User: A tryptophan on a strand, near a helix and the loop that follows it, marks this site on adenylate kinase from Micavibrio aeruginosavorus.

The target sequence is: MPKPTASNRIAIIGPSSSGKSTLAGNLSHMLEAPVLHLDQLAHIPHSNWKRQPSDFIVLEQRKFMLDNERWIIEGNYSVCMPERFDHADTVIWCDPSLAGCIYRYIKRCIEGDKNRAGALDGAKGEFSIELIKFTLNTYPKNKLKYANLIAQAPHLKLLHLKTFKDIKQFKL

The starting nanobody is: EVQLVESGGGVVQPGGSLRLSCVASRILSSDSIMAWYRQTPGNQRDWLATITIGDSTKYADSVKGRFTVSRDNAKNTVYLQMNSLRPEDTALYYCRDRSNDYWGQGTLVTVSS

Modelled complex:
Amino acid sequence: MPKPTASNRIAIIGPSSSGKSTLAGNLSHMLEAPVLHLDQLAHIPHSNWKRQPSDFIVLEQRKFMLDNERWIIEGNYSVCMPERFDHADTVIWCDPSLAGCIYRYIKRCIEGDKNRAGALDGAKGEFSIELIKFTLNTYPKNKLKYANLIAQAPHLKLLHLKTFKDIKQFKL
Amino acid sequence: EVQLVESGGGVVQPGGSLRLSCVASRILSSDSIMAWYRQTPGNQRDWLATITIGDSTKYADSVKGRFTVSRDNAKNTVYLQMNSLRPEDTALYYCRDRSNDYWGQGTLVTVSS
């Protein structure tokens, strides 16, 4: 059996309700590779969702990539994608349906899922029509954005996961 | 499993045009990222063009302005229109489904005077 191409430097992208943070944690454990969750890095401690400047996030990602020969970086910050994609060998695109993403958001709001790795949820325990409206408006734009970024990086091995089942069951 | 079959290759004079087709054996998802590559003997496959969701396209500098990728999802087909062909475009041309990492068998294009 031919050995699959080694996936040593993995970028994971996708909508926030896609399960990408859980996937990143599972892969980190399996590959014994460190993971950087960009949303956690962007969050200013004790500031209730205030965010770090883009320059800080880019520099911390660069440092992380320099410090580790193997790594997993998950998150969607466009300012971070060019350098990350240049140094990655693999991109995993978590691309579940819009309906599924909304269902997952509602389910998380009902269940109060606060401690998931990489989670950045501002609407704890409360249903927000505004977040649903935001998701409806941004999901198609973000999907096009991710596709275009991947298209500009032909060196990357693309693992395109189109259902929550695929994401949940994914193994390298 | 998807099989991709390229066709439309042949012999053409410099400056000529060809249109390659890539037919998928099963329905291509509208979400599939499809690409064209070419290969000369002894060399790696070179990326040429990609077509994405919403039919946005990207091209390698070597073919930009001469080649156009398009797709017809109703026919499960991706096309590569090649204009202003040069002898260095002589290669085996491959279609790829990047989303599922499937490759076609290739179709030969020969550009010779």

How does the binder sit?

Advisor: Its CDR1 and CDR2 loops meet the target helix around Ala147 and Ala151. In CDR3, binder Arg98 hydrogen-bonds to the backbone of target Ile150, Ala153 and Leu156, while binder Ser99 hydrogen-bonds to target His160. All structures and outcomes here are computed, not measured. Numbering runs sequentially along each chain, without an antibody scheme. Each variant substitutes binder residues in the working design, the best so far.

User: Is Ser32Asp, in CDR1, harmful or helpful to the complex?

Advisor: Harmful, by prediction. The serine has no lasting contact, and the aspartate gains a salt bridge to target Lys162, but binder Ile33 loses target Ile150. The charge pair may not repay that lost packing.

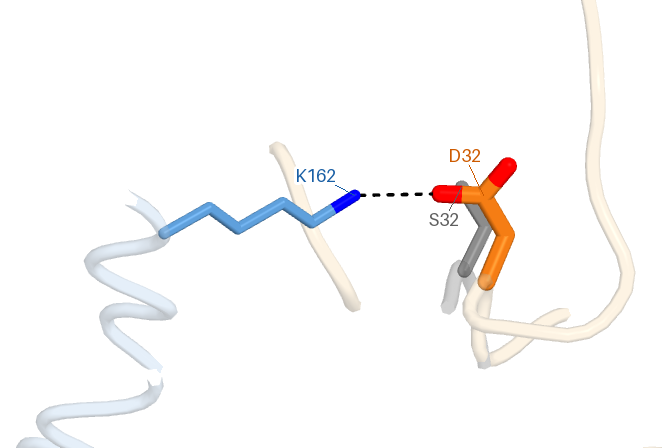
Ser32Asp beside target Lys162, with the old side chain gray, the new one orange and target residues blue. Each close-up shows one of several predicted models, with close polar atoms joined by dashes; the description keeps to bonds found in a majority of the models.

User: Does Lys58His, in CDR2, make the association less stable?

Advisor: No, it is predicted to become more stable. Both side chains lie against target Ala151 and Gln152, so the contacts don't explain the gain. His58 enters the working design.

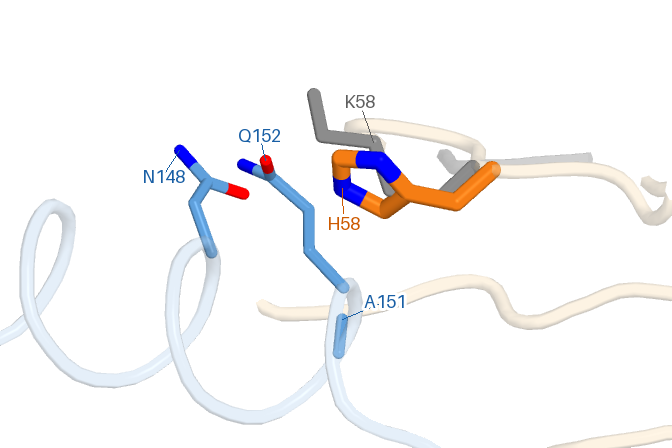
Lys58His with target Asn148, Ala151 and Gln152.

User: What is the expected outcome of Ser56Tyr, also in CDR2?

Advisor: Likely comparable to the working design. The serine hydrogen-bonds to target Asn148, whereas the tyrosine rests against it, apparently an even trade. Ser56 stays.

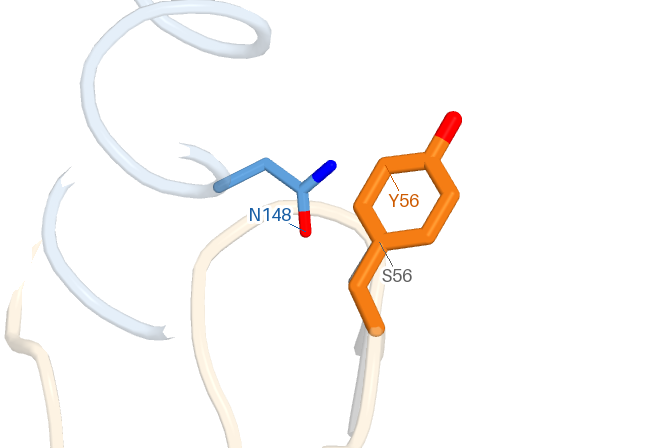
Ser56Tyr beside target Asn148.

User: Do Thr50Ile in CDR2 and Ser99Asn sacrifice binding strength?

Advisor: Yes, a great deal of predicted strength. Isoleucine touches target Ala151 as threonine does. Asparagine keeps the hydrogen bond to target His160 but loses serine's close fit against it. That may be the cost, though neither substitution is isolated.

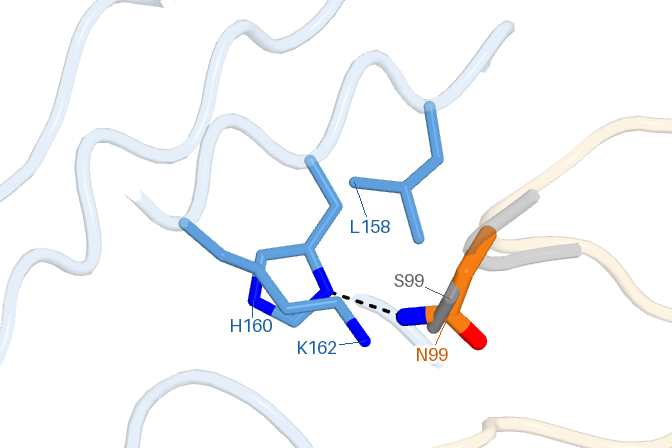
Ser99Asn with target Leu158, His160 and Lys162.

User: What do Ile53Met in CDR2 and Arg98Leu do to binding?

Advisor: They weaken it in the model. Methionine keeps target Lys143 but gives up Leu144 and Ala147. Leucine reaches target Ala151 and Leu158, yet its side chain cannot replace arginine's hydrogen bonds to the backbone. The binder shifts, and its Asp31 loses a salt bridge to target Lys143. Either substitution could be responsible.

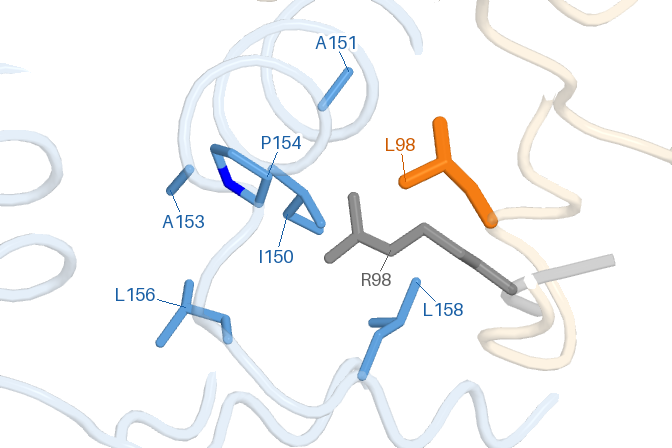
Arg98Leu with target Ile150, Ala151, Ala153 and Leu156.

User: Are Ile33Leu in CDR1 and Ser56Ile harmful or helpful?

Advisor: Neither; the prediction is roughly neutral. Leucine retains target Ile150 and adds Ala151, while Ile56 exchanges the hydrogen bond to target Asn148 for contact with Leu144. Extra nonpolar contact may offset the lost bond. The working design stands.

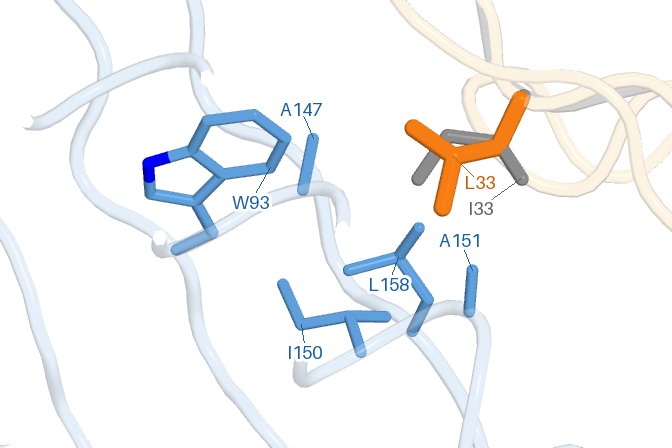
Ile33Leu with target Ala147, Ile150 and Ala151.

User: Do Ser32Arg, Thr52Gly and Ser56Leu make the association less stable?

Advisor: Yes, far less stable by prediction, and the binder cannot be placed reliably. In the working design, Ser32 grazes target Lys162, Thr52 in CDR2 covers target Ala147, Asn148 and Ala151, and Ser56 bonds to Asn148. Arginine might repel the lysine, and glycine removes a side chain from the helix face, but these are guesses.

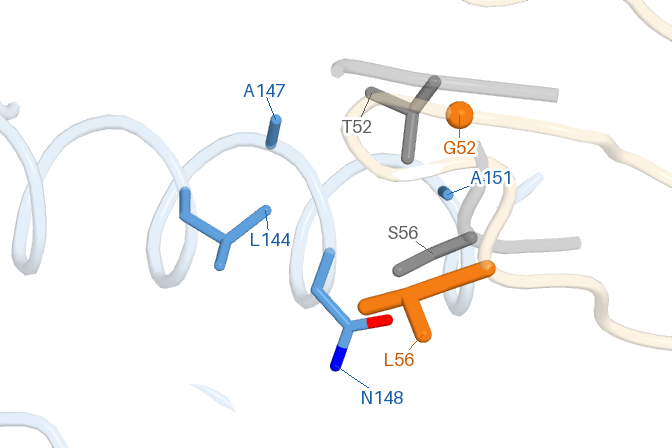
Thr52Gly and Ser56Leu with target Ala147, Asn148 and Ala151.

User: What should be expected of Ser29Ile, in CDR1?

Advisor: Binding likely comparable to the working design. Serine only brushes target Lys162, and isoleucine has no persistent partner. Binder Asp31, through its backbone, and Ser32 gain hydrogen bonds to Lys162, and binder Ile53 reaches target Trp93. Contacts with target Lys143 and Leu144 are lost, perhaps cancelling the gains. Ser29 stays.

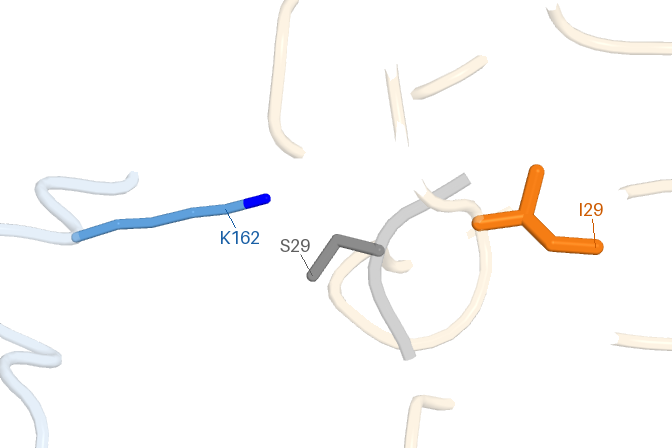
Ser29Ile near target Lys162.

User: Do Ser29Ile, Thr52Ala and Ser56Tyr together sacrifice strength?

Advisor: No, predicted strength improves. Ile29 again has no partner, while binder Asp31 bonds to target Lys162 and binder Ile53 reaches target Trp93. Ala52 keeps only target Ala147 from threonine's contacts, and Tyr56 leans on target Asn148 in place of a hydrogen bond. Ser29Ile and Ser56Tyr are each neutral alone, so the gain may come from alanine fitting closer to the helix, or from the combination. All three join the working design.

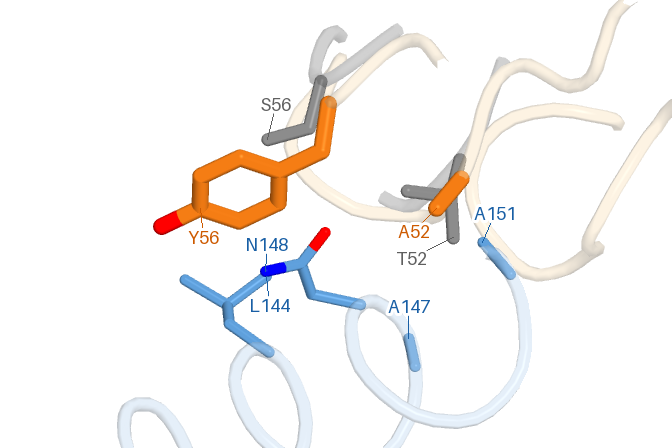
Thr52Ala and Ser56Tyr with target Leu144, Ala147, Asn148 and Ala151.

User: What do Ile33Val, Tyr56Phe and Ser99Asp do to binding?

Advisor: They weaken predicted binding sharply. Valine leaves target Ala147 and Ile150 for Leu158, and binder Ile53 also loses Ala147. Phenylalanine keeps target Asn148 and adds Leu144. Aspartate holds target His160 and forms a salt bridge with Lys162. A looser grip on the helix may outweigh that bridge, though the blame cannot be divided.

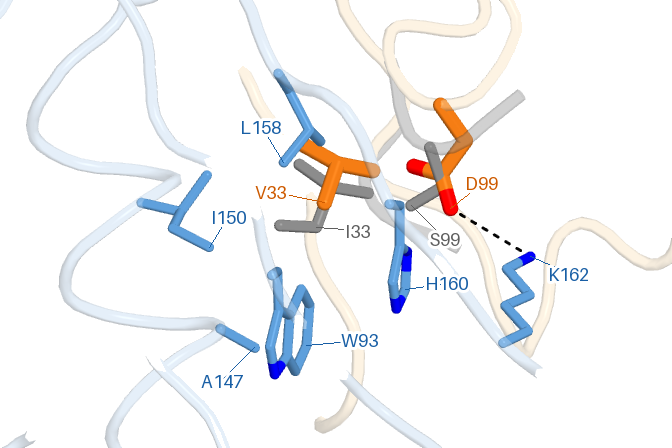
Ser99Asp and Ile33Val with target Ala147, Ile150, Leu158, His160 and Lys162.

User: Are Thr50Asp and, in CDR3, Asn100Val harmful or helpful?

Advisor: Neither, as modelled. Aspartate still touches target Ala151, and valine loses asparagine's faint contact with target Lys162. Binder Ser99 trades its hydrogen bond to target His160 for contact with Leu158, so that bond seems dispensable here. Neither substitution is kept.

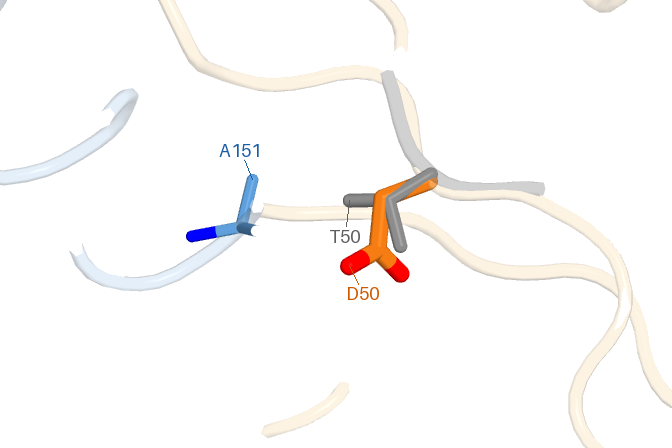
Thr50Asp beside target Ala151.

User: Does Ile53Leu make the association less stable?

Advisor: No, computed stability is about the same. Leucine keeps target Ala147 and exchanges Trp93 and Leu144 for Lys143. This patch seems to accept either branched hydrocarbon, and Ile53 remains.

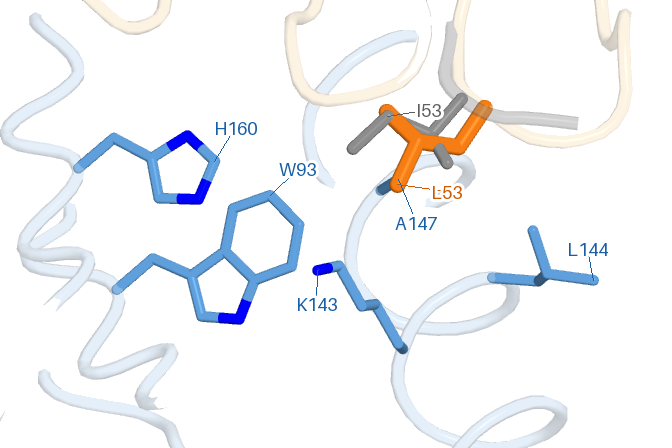
Ile53Leu with target Trp93, Lys143, Leu144 and Ala147.

User: What is the expected outcome of Thr50Tyr with Ser99Tyr?

Advisor: Likely severely impaired, with no dependable placement of the binder. Threonine and serine sit directly against target Ala151 and His160, respectively, so large rings may not fit at one or both positions.

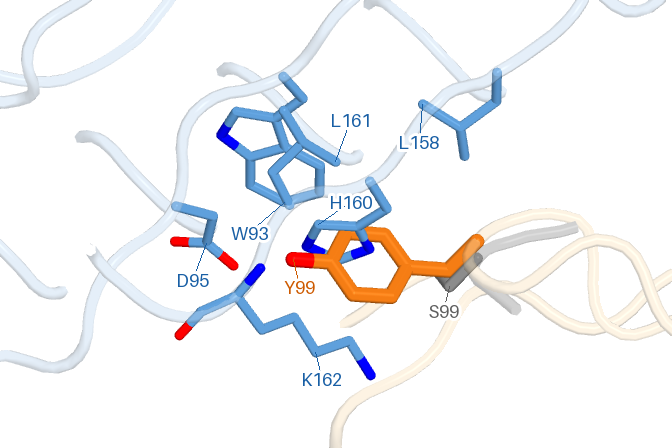
Ser99Tyr laid onto the earlier design's pose, with target Leu158, His160 and Lys162.

User: Do Ile33Gln, Thr50Ile and Ile53Leu sacrifice strength?

Advisor: No, predicted strength is preserved. Glutamine gives up target Ile150 but hydrogen-bonds to the Ala147 backbone and touches Ala151. Ile50 adds target Pro154 to Ala151, and Leu53 moves from target Trp93 and Ala147 toward Lys143. None is kept, but the tolerance of Ile50 here casts suspicion on Ser99Asn in their earlier pairing.

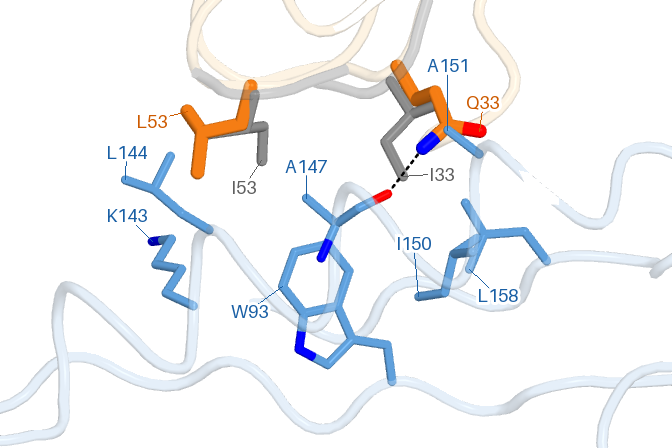
Ile53Leu and Ile33Gln with target Trp93, Lys143, Leu144, Ala147 and Ala151.

User: What do Thr50Pro and Ser99Tyr do to binding?

Advisor: They greatly weaken it in the prediction, leaving the binder's position uncertain. Proline could distort the backbone facing target Ala151, and tyrosine could crowd target His160. Ser99Tyr is common to both tyrosine-99 variants, which implicates it without isolating it.

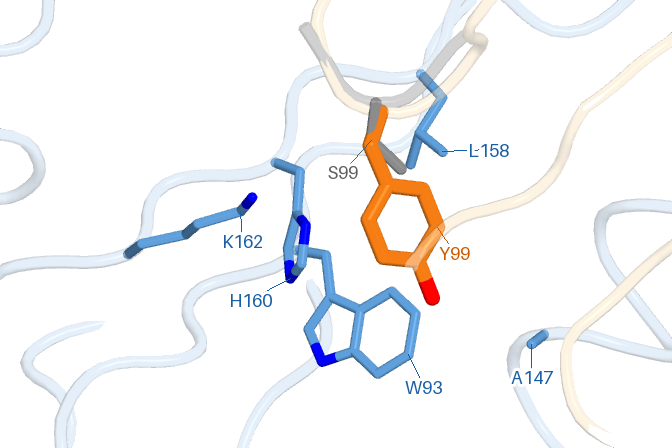
Ser99Tyr with target Leu158, His160 and Lys162.

User: Are Tyr56Asn, His58Tyr and Arg98Val harmful or helpful?

Advisor: Very harmful, by prediction. Asn56 moves from target Asn148 to Leu144. Tyr58 touches Asn148 but lacks histidine's hydrogen bond to it and contacts with target Ala151 and Gln152. Valine touches Ala151 and loses arginine's backbone bonds. The binder shifts, as it does with Leu98, suggesting that arginine anchors the pose.

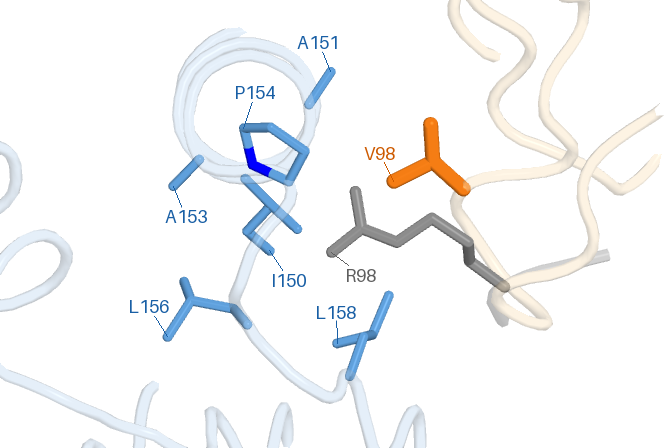
Arg98Val with target Ile150, Ala151, Ala153 and Leu156.

User: Do Ser32Asn and Thr50Val make the association less stable?

Advisor: No, it is predicted to become more stable. Asparagine turns a glancing contact with target Lys162 into a hydrogen bond, without adding charge. Valine replaces threonine's hydroxyl with a methyl, plausibly suiting nonpolar target Ala151, which binder Tyr56 now also reaches. Either could supply the gain, and both enter the working design.

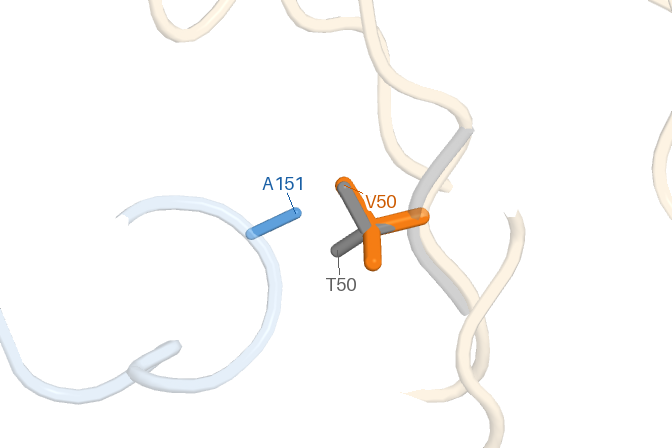
Thr50Val beside target Ala151.

User: What is the expected outcome of Ile29Ser, Tyr56Asn and His58Tyr?

Advisor: Likely impaired. Asn56 hydrogen-bonds to target Asn148 but loses tyrosine's contact with Ala151 and its bond to Gln152. Tyr58 spreads over all these residues, where histidine touches only Gln152. Ser29 skims target Lys162, while binder Asp31 loses its bond to that lysine and binder Ile53 leaves target Trp93. The larger ring at 58 apparently cannot make up for these losses.

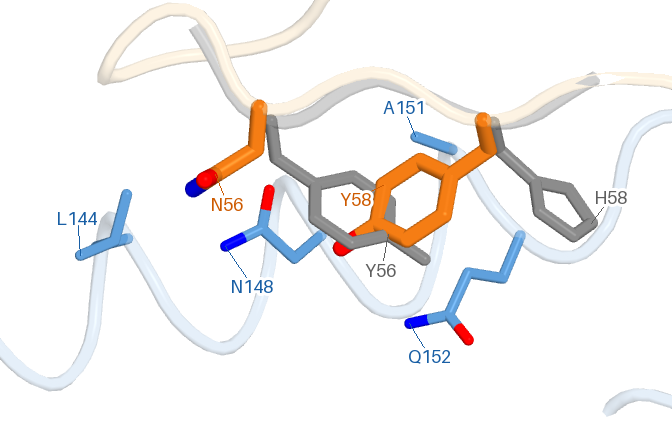
Tyr56Asn and His58Tyr with target Asn148, Ala151 and Gln152.

User: Which design is best overall?

Advisor: The one carrying Ser29Ile, Ser32Asn, Thr50Val, Thr52Ala, Ser56Tyr and Lys58His. It is predicted to bind far better than the start, with a confidently modelled interface.

Its sequence is: EVQLVESGGGVVQPGGSLRLSCVASRILISDNIMAWYRQTPGNQRDWLAVIAIGDYTHYADSVKGRFTVSRDNAKNTVYLQMNSLRPEDTALYYCRDRSNDYWGQGTLVTVSS

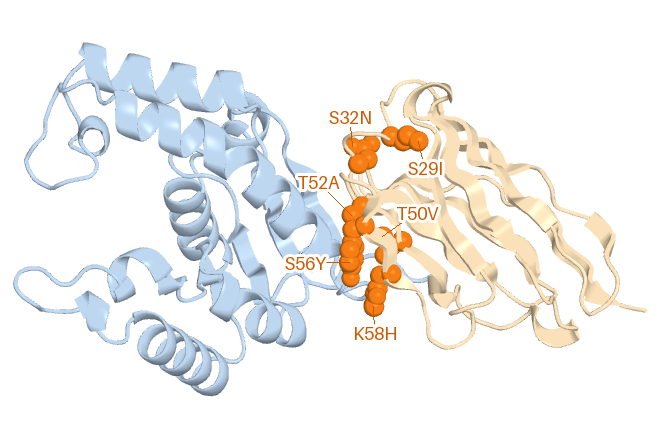
The final complex, with the target pale blue, the binder pale orange and side chains that differ from the start as orange spheres.

User: What does this target want from a binder?

Advisor: The predictions favor compact nonpolar side chains against the target's Ala147, Ile150 and Ala151, supplied by binder Ile33, Val50 and Ala52. Binder Ile53, for which leucine also serves, covers the patch by target Trp93 and Leu144, and framework Trp47 rests on target Pro154. Binder Tyr56 and His58 suit the polar edge at target Asn148 and Gln152, though only histidine shows a gain alone.

They also favor Arg98 bonding to the target backbone at the helix's end, a small Ser99 beside target His160, and neutral hydrogen bonds to target Lys162 from binder Asn32 and the Asp31 backbone.

They argue against nonpolar replacements for Arg98, anything larger than serine at 99, and charge at 32, although most of that evidence comes from combined substitutions. A new salt bridge is no guarantee: both variants that form one with target Lys162 lose helix contacts and are predicted to bind worse.